Q: The target is a regulator of ribonuclease activity B domain-containing protein from Alteromonadales, with this sequence: MRPIYLIVLLLLSLTAQGKEMRYPNDENGHVLQSMHERGVKLNREYEIDFFHLFKDEDSAVKMAYEVDHSYKNLKVAIYSNEVSKGFDVYVSVHMEPTHENITYVESTFAEVARKYGGKSDGWGFESEYNKPIKADSQ

The starting binder is a nanobody: QVQLQESGGGLVQPGGSLRLSCIASGRTSEIEIMGWFRQVPGKERTFVSGIFWDGNIFYYVNSVKGRFTISRDRAKNTVYLQMNSLKPEDTAVYYCAARLRDSDDLYWGQGTQVTVSS

Backbone model:
């Protein structure tokens, strides 16, 4: 599979004359820029998931408890993998996916994850780009 | 003591949906966690999903991720398991379970049969 940033770099060299760069030049900025270029409406609120990996249950639960008790208006889900024995902690926040919001929330929960020996594993949300088209508004 | 009563099991085709409910009575103010386990004949009960009663924390075994959703209604002392995209492998007796604060013991319902068959 070819890396997505290679495709974006090629597109910038071929079509950049007419394109507006809207985001900072960092990892989150590149992701948001790519979403914008694909037609994702980024001036709306989404349920944004922030992912964290843990090797043991106790550590994952500790992160989940701290997040749930220290922050308001969010949801935490723990997924256990019976094969790998690992644990995923999803922290879900309903907000507009601005670069500032994403970077702040990501760094905040990455710090909580590190406190309990886990690590941040990215973020994402579902949009029209990432979903099958529904026929309910035909 | 806590008494648990499940409902909502049945026979469904692969790809279908069922919604399980479990009503708790008795010492319900002491509930810390409620959830669901399932058991296939001849095997041990295995964890499926749980919900922390005082928080907004959801717990799932990975094999049901994206297909099962646990929820609760605290006013009714009820926990729900919405089961979508059901597979034959989901066939089991589903048991509601509760754990009270300051106890390691689980309280169990009597179980409800879920059968996924073509």

Where do they meet?

A: At a target helix carrying Glu57, Val61, Ala64, Tyr65 and Asp68, and the neighbouring strand from Lys75 to Asn81. The nanobody's CDR2 and the framework after it lie along that strand, with binder Asn56, Phe58, Tyr60 and Asn62 making backbone hydrogen bonds to it, as in a beta sheet. Numbering is sequential along each chain and follows no antibody scheme. All structures and outcomes here are computed, not measured, with each effect judged by comparing modelled interfaces.

Q: What does Phe52Leu, in CDR2, do?

A: It ranks about level with the start, which remains the running best. Leucine rests against target Tyr65 as phenylalanine does, so this contact seems not to need an aromatic ring. Binder Asn56 loses touch with target Lys75, and binder Tyr59 with target Glu57, at no evident net cost.

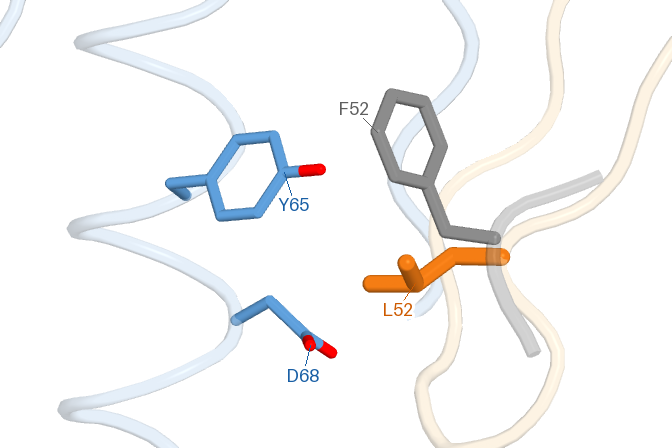
Phe52Leu near target Tyr65 and Asp68, with the old side chain gray, the new one orange and target residues blue. Only one of the repeated predictions is pictured each time, with dashes for its possible hydrogen bonds; the text follows the consensus of the predictions, so the two can differ.

Q: And Asn56Val, further along CDR2?

A: Predicted affinity falls sharply. Asn56 has backbone hydrogen bonds to target Asp68 and Val76, lies against Lys75, and hydrogen-bonds to the backbone of Leu74. Valine has no polar side chain to offer, which may matter, but the model cannot place this mutant reliably, so the cause is uncertain.

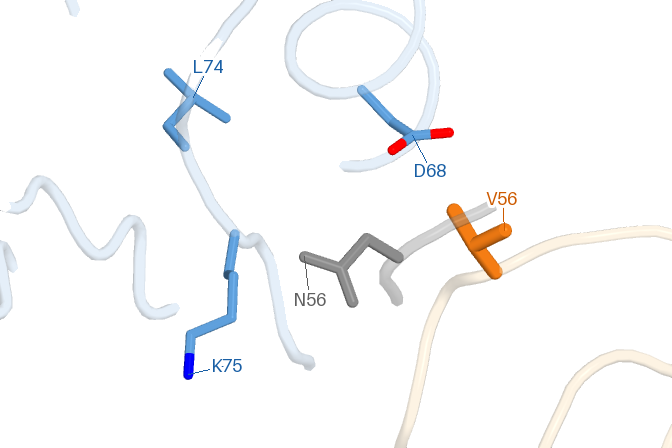
Asn56Val with target Asp68, Leu74 and Lys75.

Q: How does Asn56Tyr fare?

A: It is a much poorer predicted binder than the start, again without a dependable placement. Tyrosine can hydrogen-bond, but its hydroxyl sits beyond a bulky ring, probably ill placed to replace asparagine's short reach to the target backbone.

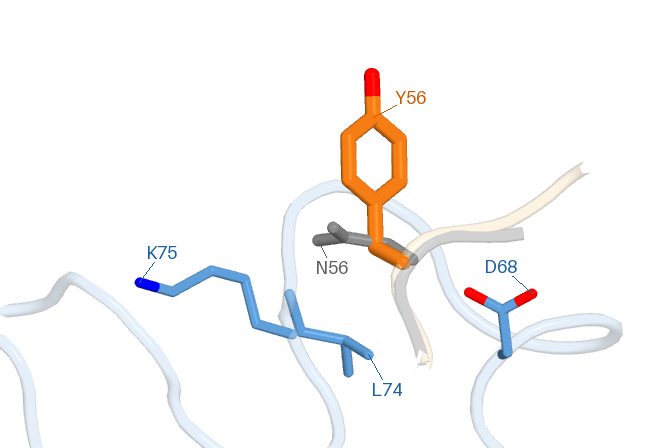
Asn56Tyr beside target Asp68, Leu74 and Lys75.

Q: What about Gly55Val, one residue earlier?

A: This mutant ranks far lower. Gly55 only grazes target Asp68, so there is little contact to lose, yet the modelled complex becomes uncertain. Perhaps a greasy side chain branched close to the backbone suits neither the CDR2 turn nor the nearby acid.

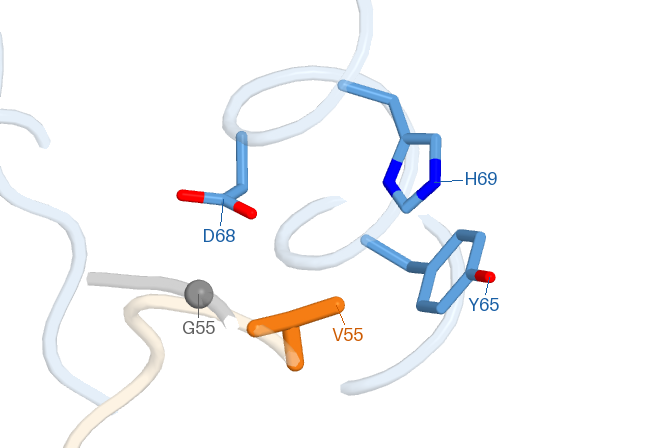
Gly55Val with target Tyr65, Asp68 and His69.

Q: What happens with Tyr59Pro, also in CDR2?

A: By the model, it is much less likely to bind. Tyr59 lies against target Glu57 and Ile78 and hydrogen-bonds to Glu57. No trustworthy arrangement emerges for the mutant. Proline removes the aromatic ring and restricts the backbone between binder Phe58 and Tyr60, so it plausibly distorts their pairing with the target strand.

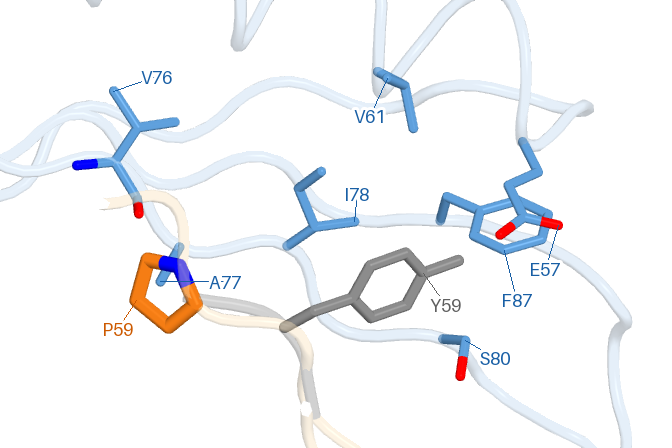
Tyr59Pro laid onto the earlier design's pose, with target residues including Glu57, Val61 and Ile78.

Q: How does Phe52Ile compare with the start?

A: It is a better predicted binder and becomes the running best. Isoleucine touches target Tyr65, just as phenylalanine and leucine do, so the contacts do not explain the gain. Its branched shape may fit more snugly or favour the binder's local strand conformation.

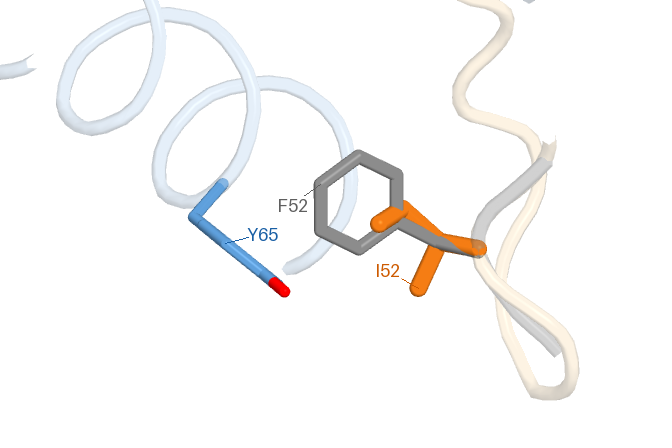
Phe52Ile next to target Tyr65.

Q: With Ile52 in place, what does Phe58Tyr do in CDR2?

A: Predicted affinity falls, and the mutation is dropped. Either ring lies over target Lys75 and Ala77, with backbone hydrogen bonds to Val76 and Ile78. Binder Tyr59 even gains contact with target Val61. Nothing there accounts for the decline, though the added hydroxyl may be unwelcome on a patch formed by alanine and lysine's hydrocarbon stem.

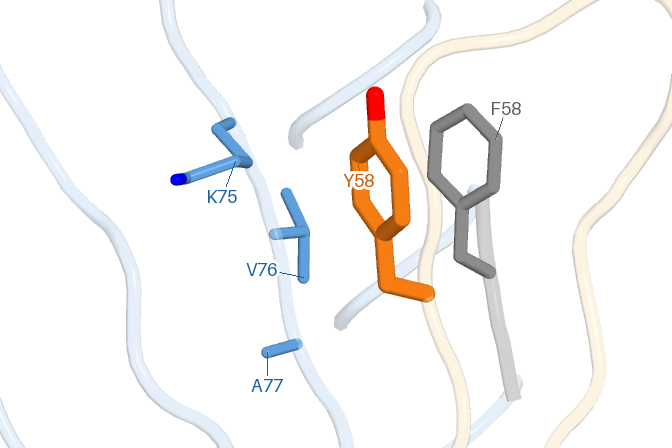
Phe58Tyr with target Lys75, Val76 and Ala77.

Q: And Asn56Gln?

A: It ranks far below the running best. Glutamine keeps the backbone hydrogen bonds to target Asp68 and Val76 but loses the bond to Leu74 and the contact with Lys75, while binder Tyr59 picks up target Val61. The amide is the same, just one carbon further out, which suggests that its exact position matters.

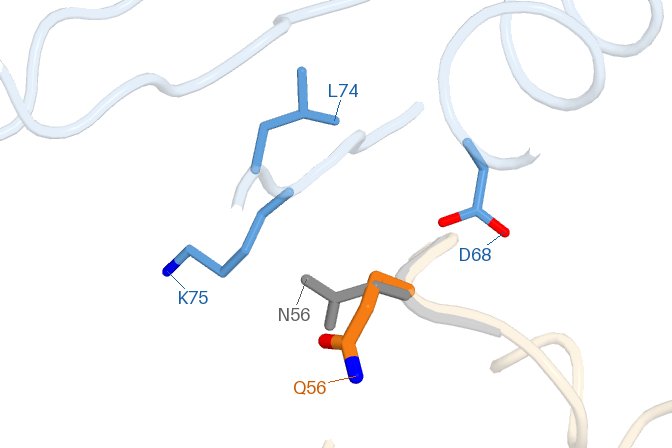
Asn56Gln alongside target Asp68, Leu74 and Lys75.

Q: What is the effect of Ile57Trp, in CDR2?

A: The mutant is a far poorer predicted binder. Ile57 nestles against Ala64, Tyr65 and Asp68 on the target helix while its neighbours hold the strand. Tryptophan is probably too large for that space, although the model settles on no clear complex that would show a clash.

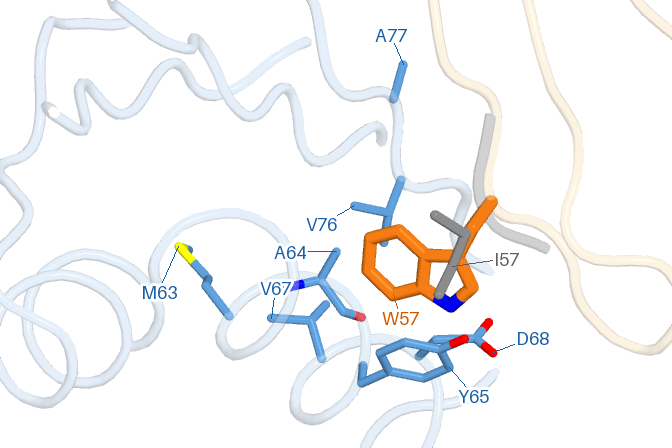
Ile57Trp laid onto the earlier design's pose, with target residues including Ala64, Tyr65 and Asp68.

Q: What about Glu32Asp, over in CDR1?

A: Predicted affinity is essentially unchanged, and the running best keeps Glu32. Glutamate only brushes target Tyr65, and the shorter aspartate makes no consistent contact with the target. This position appears to lie on the fringe of the interface.

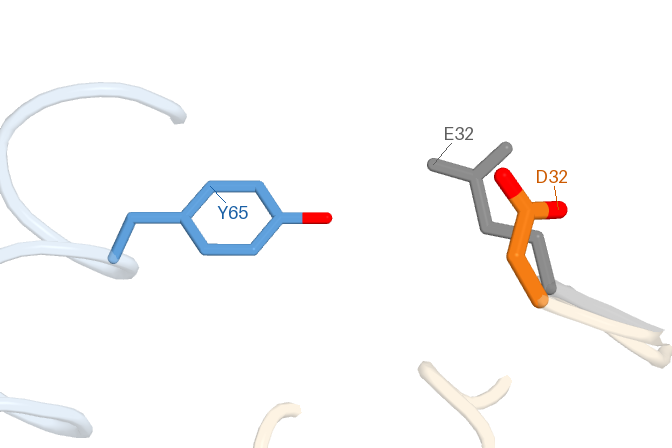
Glu32Asp near target Tyr65.

Q: How does Tyr59His fare?

A: It ranks about the same, so Tyr59 stays. Histidine still lies against target Glu57 and Ile78, without the hydrogen bond to Glu57. That bond looks dispensable: set beside the proline result, this suggests that a flat ring on an undistorted backbone is enough.

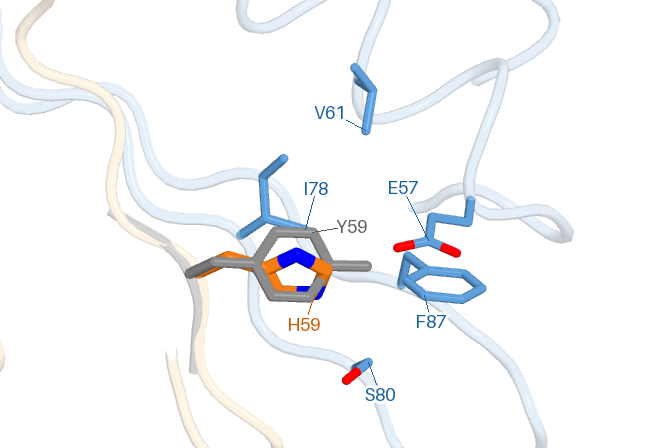
Tyr59His with target residues including Glu57, Val61 and Ile78.

Q: And Ile52Pro?

A: By the model, it is less likely to bind than the running best. Proline loses steady contact with target Tyr65, which phenylalanine, leucine and isoleucine all reach. Binder Tyr59 also parts from target Glu57, while binder Ile57 gains target Ile78. Since the leucine mutant gives up Glu57 harmlessly, the missing Tyr65 contact or proline's constrained backbone is the likelier cause.

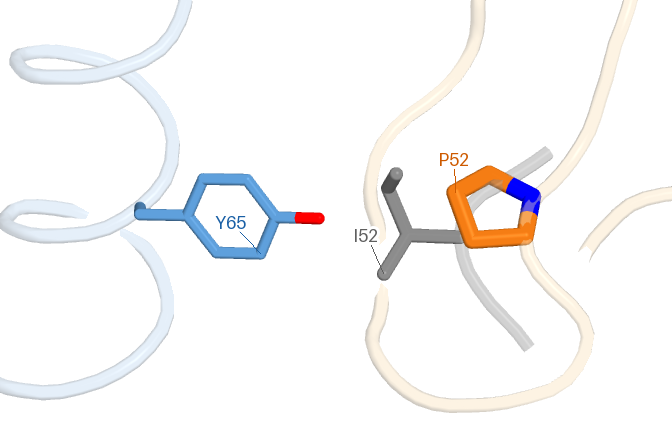
Ile52Pro beside target Tyr65.

Q: What does Asn56Arg do?

A: Predicted affinity drops steeply, and the binder's position is left in doubt. Arginine might seem a partner for target Asp68, but Asn56 bonds to that residue through its backbone. Like valine, tyrosine and glutamine, arginine presumably cannot reproduce the compact amide's fit against target Leu74.

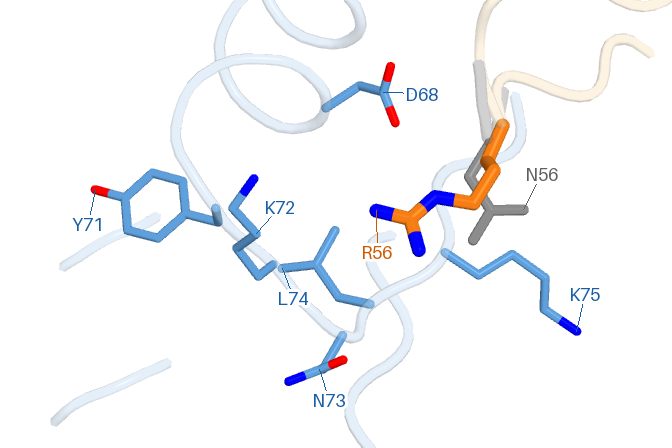
Asn56Arg with target residues including Asp68, Leu74 and Lys75.

Q: What does Gly55Arg do?

A: It ranks higher and becomes the running best, keeping Ile52. Where glycine scarcely reaches the target, arginine lies against Tyr65 and Asp68 and forms a salt bridge with Asp68. Binder Tyr59 also gains target Val61. The charge pairing and added contact probably explain the rise. So this position can take a side chain, and valine's poor showing, in the Phe52 background, may reflect its branching or lack of charge.

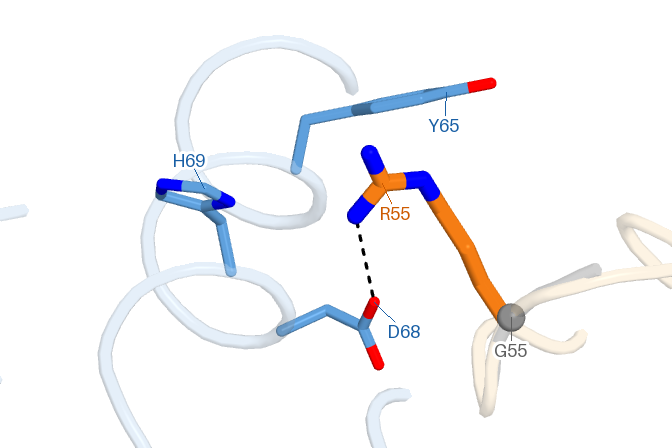
Gly55Arg with target Tyr65, Asp68 and His69.

Q: With Ile52 and Arg55 in place, what about Phe58Lys?

A: It is a much poorer predicted binder and is not kept. Lysine loses the contacts with target Lys75 and Ala77 and the backbone bond to Val76, retaining the one to Ile78. Binder Asn56 also loses its hydrogen bonds to target Asp68, Leu74 and Val76. Replacing a nonpolar ring with a positive charge beside Lys75 seems to loosen this end of the strand pairing.

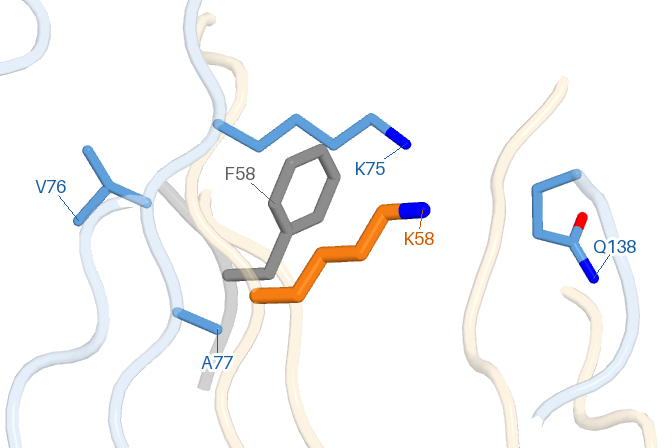
Phe58Lys with target Lys75, Val76, Ala77 and Gln138.

Q: Which design is best overall?

A: Phe52Ile/Gly55Arg, which ranks far above the start and has a confidently modelled interface. Its sequence is: QVQLQESGGGLVQPGGSLRLSCIASGRTSEIEIMGWFRQVPGKERTFVSGIIWDRNIFYYVNSVKGRFTISRDRAKNTVYLQMNSLKPEDTAVYYCAARLRDSDDLYWGQGTQVTVSS

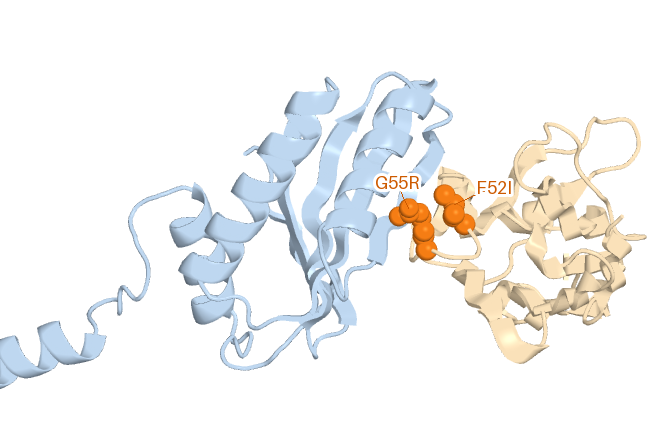
The whole final complex, with the target pale blue, the binder pale orange and the side chains that differ from the start as orange spheres.

Q: What does this target want from a binder?

A: The predictions favour a binder that pairs with the target strand at Val76, Ile78 and Ser80, using the backbone of binder residues 56, 58, 60 and 62, while side chains cover the adjacent helix. Framework Tyr60 and Lys65 meet target Tyr79, and Lys65 hydrogen-bonds to target Tyr90, though no mutant tests their importance.

In the binder, the model prefers asparagine at 56 for the target's Leu74 backbone, compact hydrophobic isoleucine at 57 against the helix, and phenylalanine at 58 over target Lys75 and Ala77. Arginine at 55 pairs with target Asp68, and isoleucine is the best residue tried at 52, beside target Tyr65. Position 59 accepts tyrosine or histidine, and 32 either acid.

The predictions argue against proline at 52 or 59, valine at 55, tryptophan at 57, a hydroxyl or positive charge at 58, and replacing Asn56, even with glutamine.